# Mutations in a minibinder against Beclin 1

The target was Beclin 1 from Clostridium.

Target sequence: MKILYKWVITTKPLRIKKEIIKNVKEKRDGSIMDKGDYCTYDFKENLGKYKINTSYNNSSKIDWIQYISLKDDFDLEKVKEILLQEIEECKKELQLKEDQIKELRLSNE

Starting binder sequence: GAEVVEVRMFVRDENGELRPASFRVEAELDDDGDLRPRSISAPEPDAALLGHLSRAERRRLFRRVIDRLRALQ

The predicted pose of the binder on its target:
């Protein structure tokens, strides 16, 4: 029997909520479905342990994070590390856009 | 591939009052027709409601996402 452990992290308000999901369906490909909300999770890509979903609003703020694991193993420092890496990627994209704006030139005329 | 589905629905805020909210869900269906979510977002001010979604409200949201993804097929 598989159990899903979900930690939902929000920033408005700032909180971490733990959910323990026993009502699950294990699929033939090894993915696990939370039967309460229909969502299916594949853990093979994340070292077979966990999955983190993130959401950004249109102001580039992280509003909602979900850490999902087959074990009761939430690691706040690891979550922080992953989120900071995602923010660093956003900074790189913004830097590219800034560079493109600086290179704007008027065409002939 | 994953699609972006917009859902407008009533949800309860932190005071327990129903509010209309718009959510954008990036997700796809697997080969069995089950949902694989990737992200949920909302524009301001609805983004604050993401933290207050009950399991029942998430169930309704994802049901609508599934129905819309199936309709695209």
């Amino acid at each position: 029997m598989k159990i899903l452990y979900k930690w939902v992290i929000t920033t408005k308000p700032l909180r971490i909520k733990k959910e323990i999901i026993k009502n699950v369906k294990e699929k033939r490909d090894g993915s696990i479905m939370d039967k309460g909300d229909y969502c299916t999770y594949d853990f093979k890509e994340n070292l077979g342990k966990y999955k983190i979903n993130t959401s950004y609003n249109n102001s580039s703020k992280i509003d909602w994070i979900q850490y999902i694991s087959l074990k009761d193993d939430f690691d706040l420092e690891k979550v922080k590390e992953i989120l900071l890496q995602e923010i660093e990627e956003c900074k790189k994209e913004l830097q590219l856009k800034e560079d493109q704006i600086k290179e704007l030139r008027l065409s002939n005329e | 591939g994953a699609e972006v589905v917009e859902v407008r629905m009533f949800v309860r805020d932190e005071n327990g009052e129903l509010r209309p909210a718009s959510f954008r869900v990036e997700a796809e269906l697997d080969d069995d027709g089950d949902l694989r979510p990737r992200s949920i977002s909302a524009p301001e001010p609805d983004a604050a409601l993401l933290g207050h979604l009950s399991r029942a409200e998430r169930r309704r949201l994802f049901r609508r996402v599934i129905d819309r993804l199936r309709a695209l097929q």

All structures here were modelled, and every effect on binding is a prediction, not a measurement.

## 1. Asp32→Gln, Arg38→Tyr, Ile40→Leu and Arg59→Leu

In the starting binder, Asp32 formed a salt bridge with target Lys27, Arg38 grazed target Asn53 and Thr54, and Ile40 rested on target Trp64. Arg59 hydrogen-bonded to target Tyr38 and the backbone of Lys35 and Gly36.

With the starting design as baseline, these mutations sharply lowered predicted affinity. No reliable complex emerged, and the loss could not be assigned to any one change.

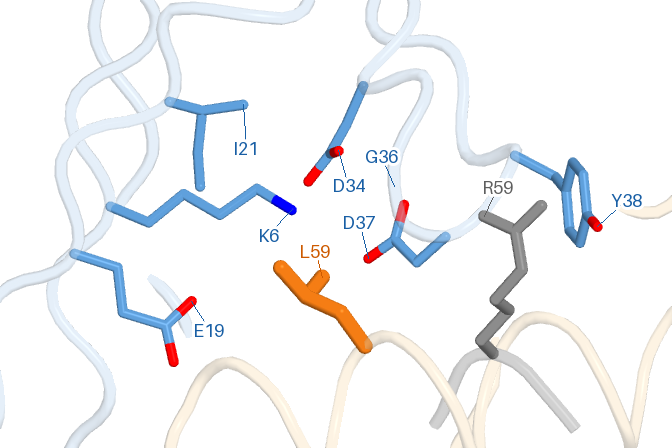
Arg59→Leu overlaid on the earlier pose, with the old side chain gray, the new one orange, and target residues including Gly36, Asp37 and Tyr38 blue. In every panel, a dashed line is a polar contact in that particular model; the text counts only contacts that most of the models share.

## 2. Arg59→Gln

Binder Arg59, which lay against target Tyr38 as well as bonding to it, became a shorter, neutral glutamine.

The mutation seemed to hurt modelled binding. The candidate's placement was uncertain, so lost reach or charge was only a possible cause in this background.

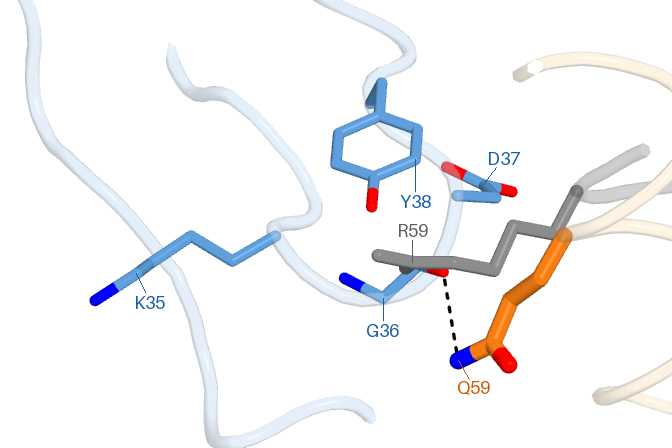
Arg59→Gln beside target Lys35, Gly36, Asp37 and Tyr38.

## 3. Arg59→Lys

Lysine kept the charge of binder Arg59 but lacked the guanidinium group available for bonding to target Lys35, Gly36 and Tyr38.

This variant was predicted to bind about as well as the incumbent, which stayed in place. Lys59 retained only the packing against target Tyr38, suggesting that the hydrogen bonds were dispensable here.

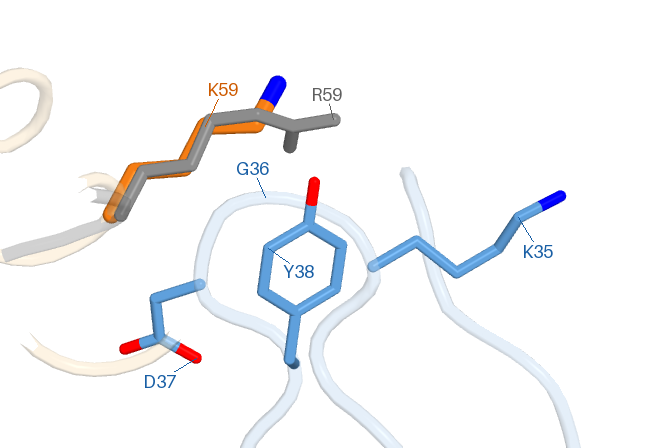
Arg59→Lys beside target Lys35, Gly36, Asp37 and Tyr38.

## 4. Phe10→Thr, Asp34→Thr, Ser39→Asp and Ile66→Arg

Binder Asp34 paired with target Lys27 and touched Met33, while Ile66 leaned on target Tyr38. Ser39 skimmed target Ser55, and Phe10 had no lasting contact.

Relative to the incumbent, the mutations raised predicted affinity, and all were carried forward. The binder shifted, with Thr34 hydrogen-bonding to target Lys27 and Thr40 and packing against Met33 and Tyr38. Arg66 kept the contact with target Tyr38 and bonded to the Asp37 backbone, while binder Leu35 gained a backbone bond to target Tyr38. Better strand pairing may have helped, although no mutation was isolated.

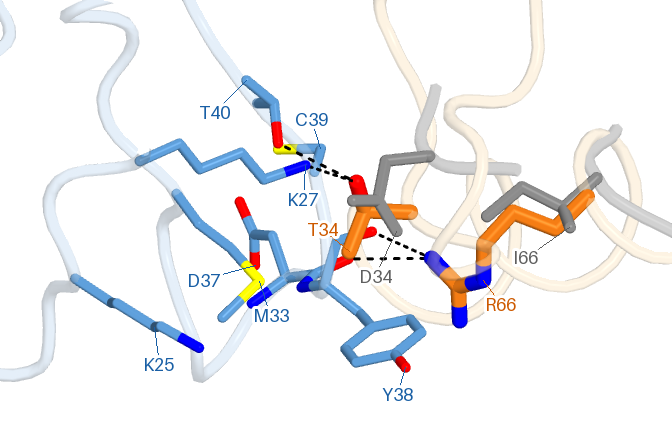
Asp34→Thr and Ile66→Arg with target Lys27, Met33, Asp37, Tyr38 and Thr40.

## 5. Phe62→Tyr

Binder Phe62, on the second helix, lay against target Asp37 and Cys39. Tyrosine added a hydroxyl to its ring.

The mutation appeared to help computed binding, and this candidate became the incumbent. Tyr62 touched the same residues, while binder Glu44 and Ala48 lost contacts with target Ser55 and Lys12, respectively. The contacts did not explain the gain.

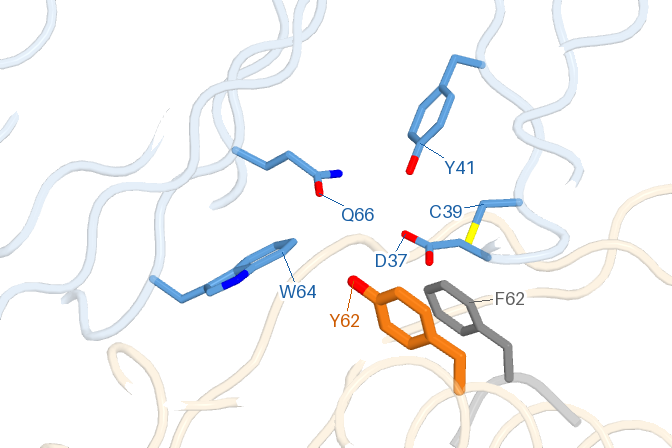
Phe62→Tyr near target Asp37, Cys39, Tyr41 and Trp64.

## 6. Leu50→Pro

Leu50, in the binder's first helix, packed against target Trp64.

The proline variant was a much weaker predicted binder than the incumbent and had no dependable pose. Proline lacks a backbone amide hydrogen, so it may have distorted the helix as well as reducing hydrophobic contact.

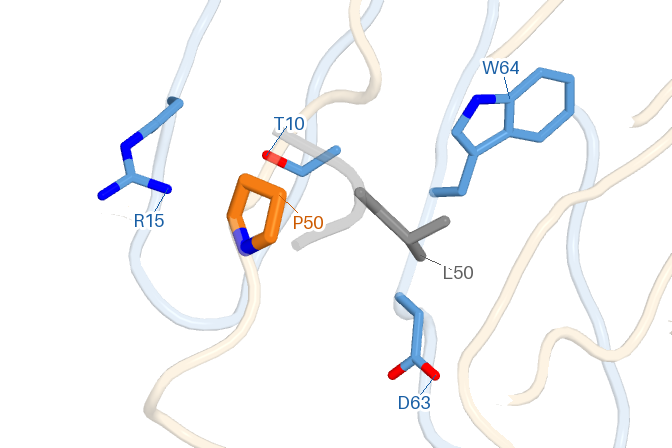
Leu50→Pro overlaid on the earlier pose, near target Thr10, Arg15, Asp63 and Trp64.

## 7. Arg66→Glu

This mutation reversed the charge of binder Arg66, which bonded to the backbone of target Asp37 and rested on Tyr38.

Against the incumbent, predicted affinity fell steeply. Glu66 made no persistent contact. Its carboxylate could not donate a hydrogen bond to a backbone carbonyl, and target Asp37 probably repelled it.

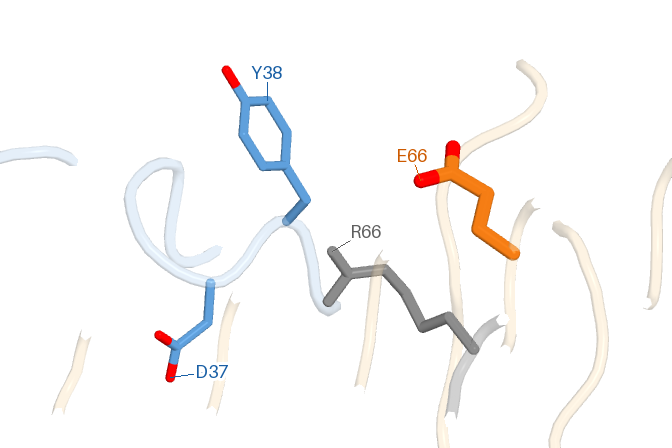
Arg66→Glu beside target Asp37 and Tyr38.

## 8. Leu35→Val, Tyr62→Phe and Arg66→Glu

Binder Leu35 paired its backbone with target Tyr38 and Thr40 and touched Cys39. Tyr62 covered target Asp37 and Cys39, and Arg66 held target Asp37 and Tyr38.

The combination seemed to hurt modelled binding badly. Val35 kept only the bond to target Thr40, Phe62 packed as before, and Glu66 again lost contact. Since Arg66→Glu alone had caused a large loss, the cost of valine remained unknown.

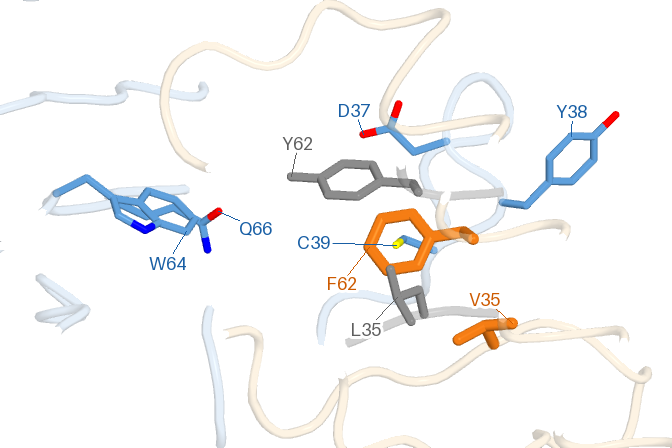
Leu35→Val and Tyr62→Phe near target Asp37, Tyr38 and Cys39.

## 9. Arg58→Trp

Arg58, on the binder's second helix, formed salt bridges with target Glu19 and Asp37.

As a variant of the incumbent, this candidate was expected to bind far more weakly. Trp58 lay against target Trp64 instead, and binder Arg59 lost its salt bridge to target Asp37. Aromatic packing apparently could not replace charge pairing at this acidic patch.

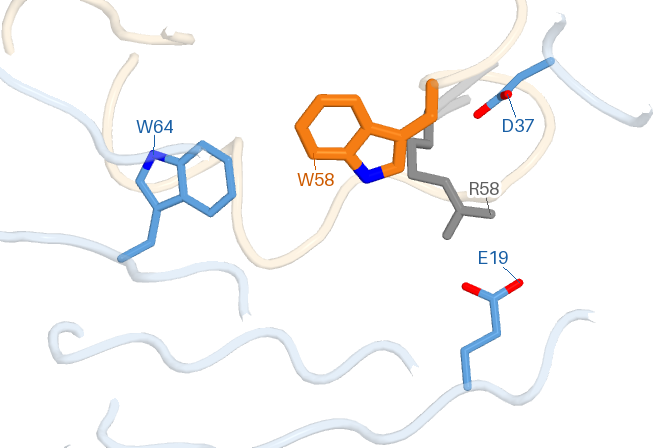
Arg58→Trp with target Glu19, Asp37 and Trp64.

## 10. Thr34→Phe

Thr34, on the binder's third strand, hydrogen-bonded to target Thr40 and nestled against Met33, Tyr38 and Cys39.

Compared with the incumbent, phenylalanine greatly lowered computed affinity. The ring kept the packing and also reached target Lys35, but the Thr40 bond vanished, as did the bond from binder Arg66 to target Asp37. A small hydroxyl-bearing residue seemed to suit this site better than added hydrophobic surface.

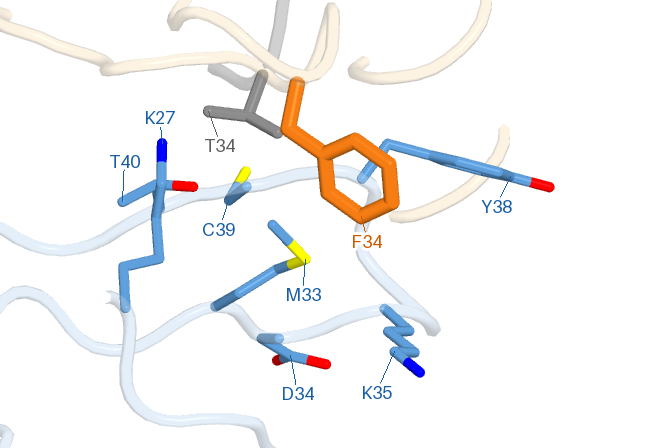
Thr34→Phe among target Met33, Lys35, Tyr38, Cys39 and Thr40.

## 11. Arg24→Val, Leu35→Tyr, Leu50→Glu and His52→Arg

Binder Leu35 paired with target Tyr38 and Thr40, Leu50 touched target Trp64, and His52 hydrogen-bonded to target Arg15. Arg24 had no stable partner.

Together the mutations appeared very harmful to predicted binding, and no trustworthy pose resulted. A charge beside target Trp64 or repulsion from target Arg15 could have contributed, but neither was tested alone.

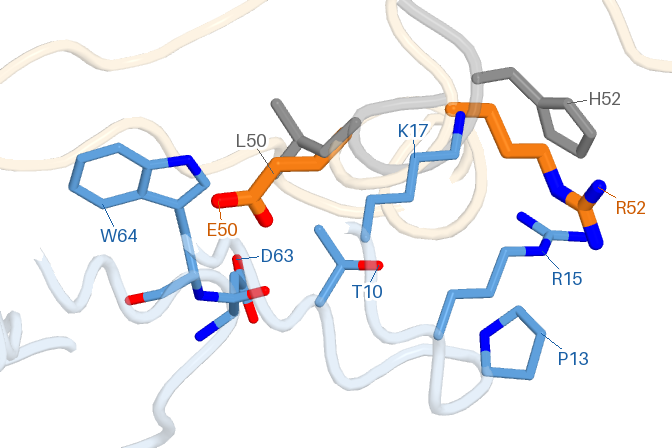
His52→Arg and Leu50→Glu overlaid on the earlier pose, near target Arg15, Asp63 and Trp64.

## 12. Gly33→Tyr, Leu35→Asp, Ile40→Tyr and Ala48→Asp

Binder Gly33 and Ala48 only brushed target Tyr38 and Lys12, respectively. The Leu35 side chain met target Cys39, and Ile40 met target Trp64.

This variant was predicted to be a far poorer binder than the incumbent and could not be placed with confidence. Added bulk and charge along the pairing strand were plausible, unproven causes.

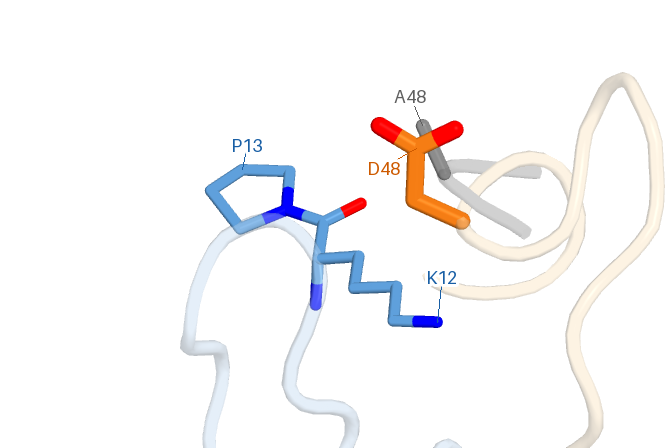
Ala48→Asp overlaid on the earlier pose, beside target Lys12 and Pro13.

## 13. Ala2→Pro, Thr34→Ser and Arg59→Gln

Binder Ala2 had no regular contact, and Thr34 bonded to target Thr40. In the incumbent, Arg59 bonded to the backbone of target Gly36 and formed a salt bridge with Asp37.

From that baseline, the mutations raised predicted affinity, and the candidate became the incumbent. Ser34 hydrogen-bonded to target Lys27 and Thr40, while Gln59 kept the Gly36 bond and hydrogen-bonded to target Asp37. Pro2 remained unengaged, and binder His52 gained a bond to the target Lys12 backbone.

Glutamine at position 59 had been unfavorable in the starting design. Either the shifted pose suited it better or the accompanying mutations outweighed its cost.

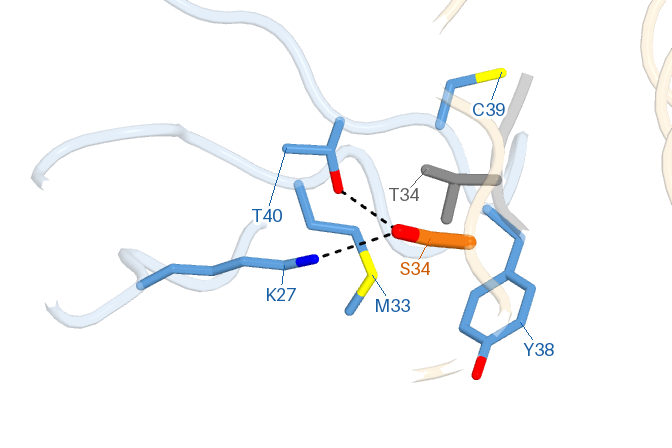
Thr34→Ser with target Lys27, Met33, Tyr38 and Thr40.

## 14. Arg58→Asn

Binder Arg58 bridged target Glu19 and Asp37, although it also sat near the positive charge of target Lys6.

Asparagine seemed to damage modelled binding severely. Short and neutral, Asn58 found no steady partner. Any relief from repulsion by Lys6 apparently mattered less than the lost salt bridges.

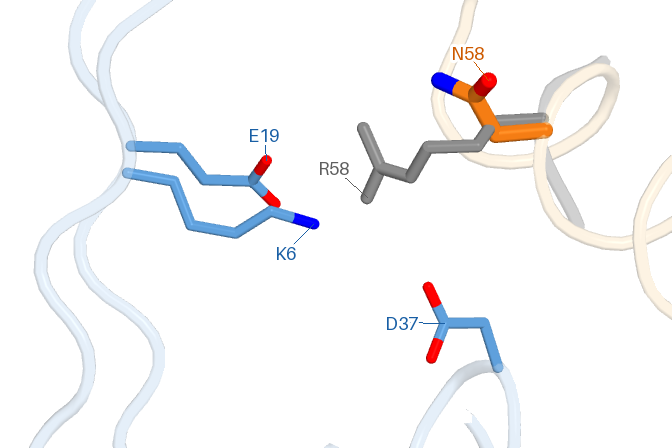
Arg58→Asn with target Lys6, Glu19 and Asp37.

## 15. Pro20→Leu, Pro45→Glu and Leu50→Pro

Neither Pro20 nor Pro45 of the binder consistently touched the target, whereas Leu50 still rested on target Trp64.

The variant was a much weaker computed binder than the incumbent, with no well-defined pose. Leu50→Pro was the likeliest cause, given its earlier effect alone, though the other mutations may have contributed.

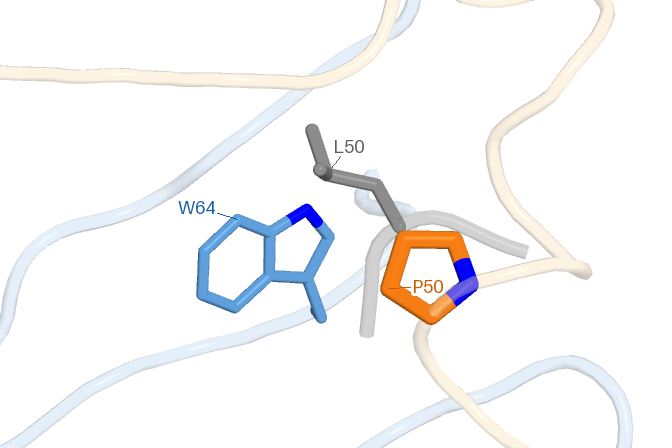
Leu50→Pro overlaid on the earlier pose, beside target Trp64.

## 16. Ser34→Asp, His52→Arg and Gln59→Phe

Binder Ser34 bonded to target Lys27 and Thr40, His52 contacted target Thr10 and Lys12, and Gln59 bonded to target Gly36 and Asp37.

With the incumbent as baseline, predicted affinity dropped sharply. Asp34 formed a salt bridge with target Lys27 but lost Thr40, Arg52 merely grazed target Arg15, and Phe59 lay on target Asp37 and Tyr38 without bonding. Binder Leu35 also lost its backbone bond to target Tyr38. The combined loss of hydrogen bonds probably outweighed the new charge pair.

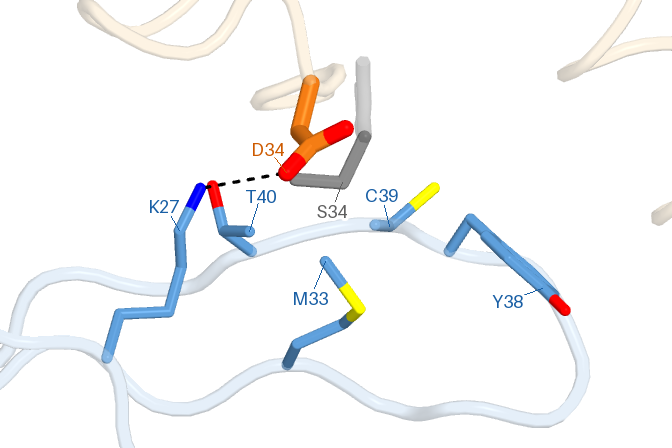
Ser34→Asp with target Lys27, Met33, Tyr38 and Thr40.

## 17. Glu14→Asn, Pro43→Lys, Arg55→Lys and Arg58→Lys

Binder Glu14 skimmed target Lys12 and Pro13, and Pro43 lay against target Tyr56 and Asn57. Both arginines paired with target Glu19, and Arg58 also with target Asp37.

The set appeared to hurt computed binding greatly. Asn14 and Lys43 kept their predecessors' contacts, but Lys55 and Lys58 formed no salt bridges. This suggested that the acidic patch needed arginine's reach and geometry as well as its charge.

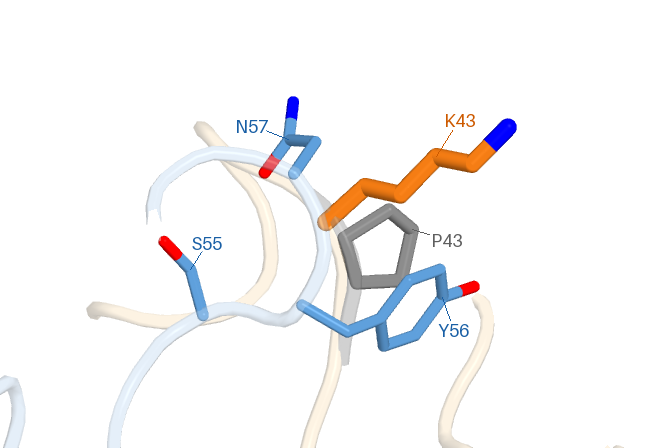
Pro43→Lys beside target Ser55, Tyr56 and Asn57.

## 18. Asp32→Asn, Arg55→His and Arg58→Lys

Each replaced binder residue held a salt bridge: Asp32 to target Lys27, Arg55 to target Glu19, and Arg58 to target Glu19 and Asp37.

This variant was expected to bind far more weakly than the incumbent. No reliable pose was available, so weakened charge pairing remained an inference.

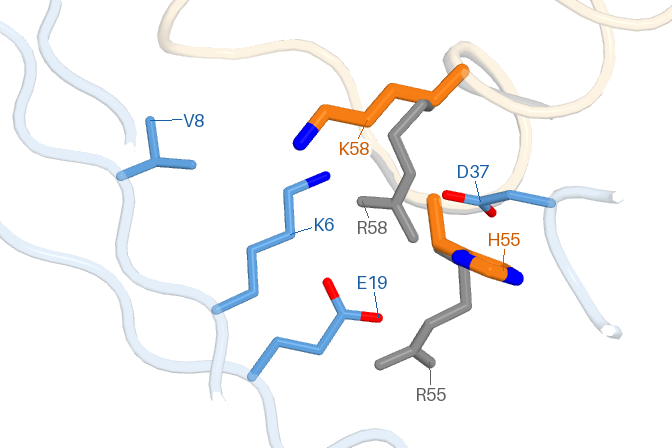
Arg58→Lys and Arg55→His overlaid on the earlier pose, near target Lys6, Glu19 and Asp37.

## The final design and what the predictions favored

Candidate 13 was the best overall, with far stronger predicted binding than the start. It carried Ala2→Pro, Phe10→Thr, Asp34→Ser, Ser39→Asp, Arg59→Gln, Phe62→Tyr and Ile66→Arg.

Final binder sequence: GPEVVEVRMTVRDENGELRPASFRVEAELDDDGSLRPRDISAPEPDAALLGHLSRAERQRLYRRVRDRLRALQ

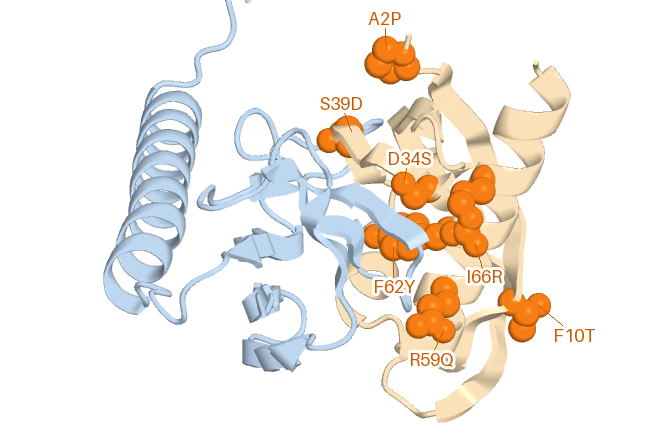
The final complex, with the target pale blue, the binder pale orange, and side chains that differ from the start as orange spheres.

The predictions favored a binder strand paired, through the Leu35 backbone, with target Tyr38 and Thr40, and a small hydroxyl-bearing serine or threonine at position 34. Around this strand, binder Asp30 and Asp32 met target Lys27, and Arg36 met target Asp29 and Asp42, though none was tested alone.

On the binder's second helix, they favored arginine at 58 for target Glu19 and Asp37, probably supported by Arg55. Tyrosine was preferred at 62 over target Asp37 and Cys39, and arginine at 66 against target Asp37 and Tyr38. Position 59 accepted long polar residues, with the choice depending on context. Binder Ile40 and Leu50 supplied aliphatic cover for target Trp64.

The models disfavored proline at binder position 50, an aromatic ring at 34, an acid at 66, and every candidate that replaced Arg58. New hydrophobic contacts at 34 and 58 did not make up for the polar interactions they displaced.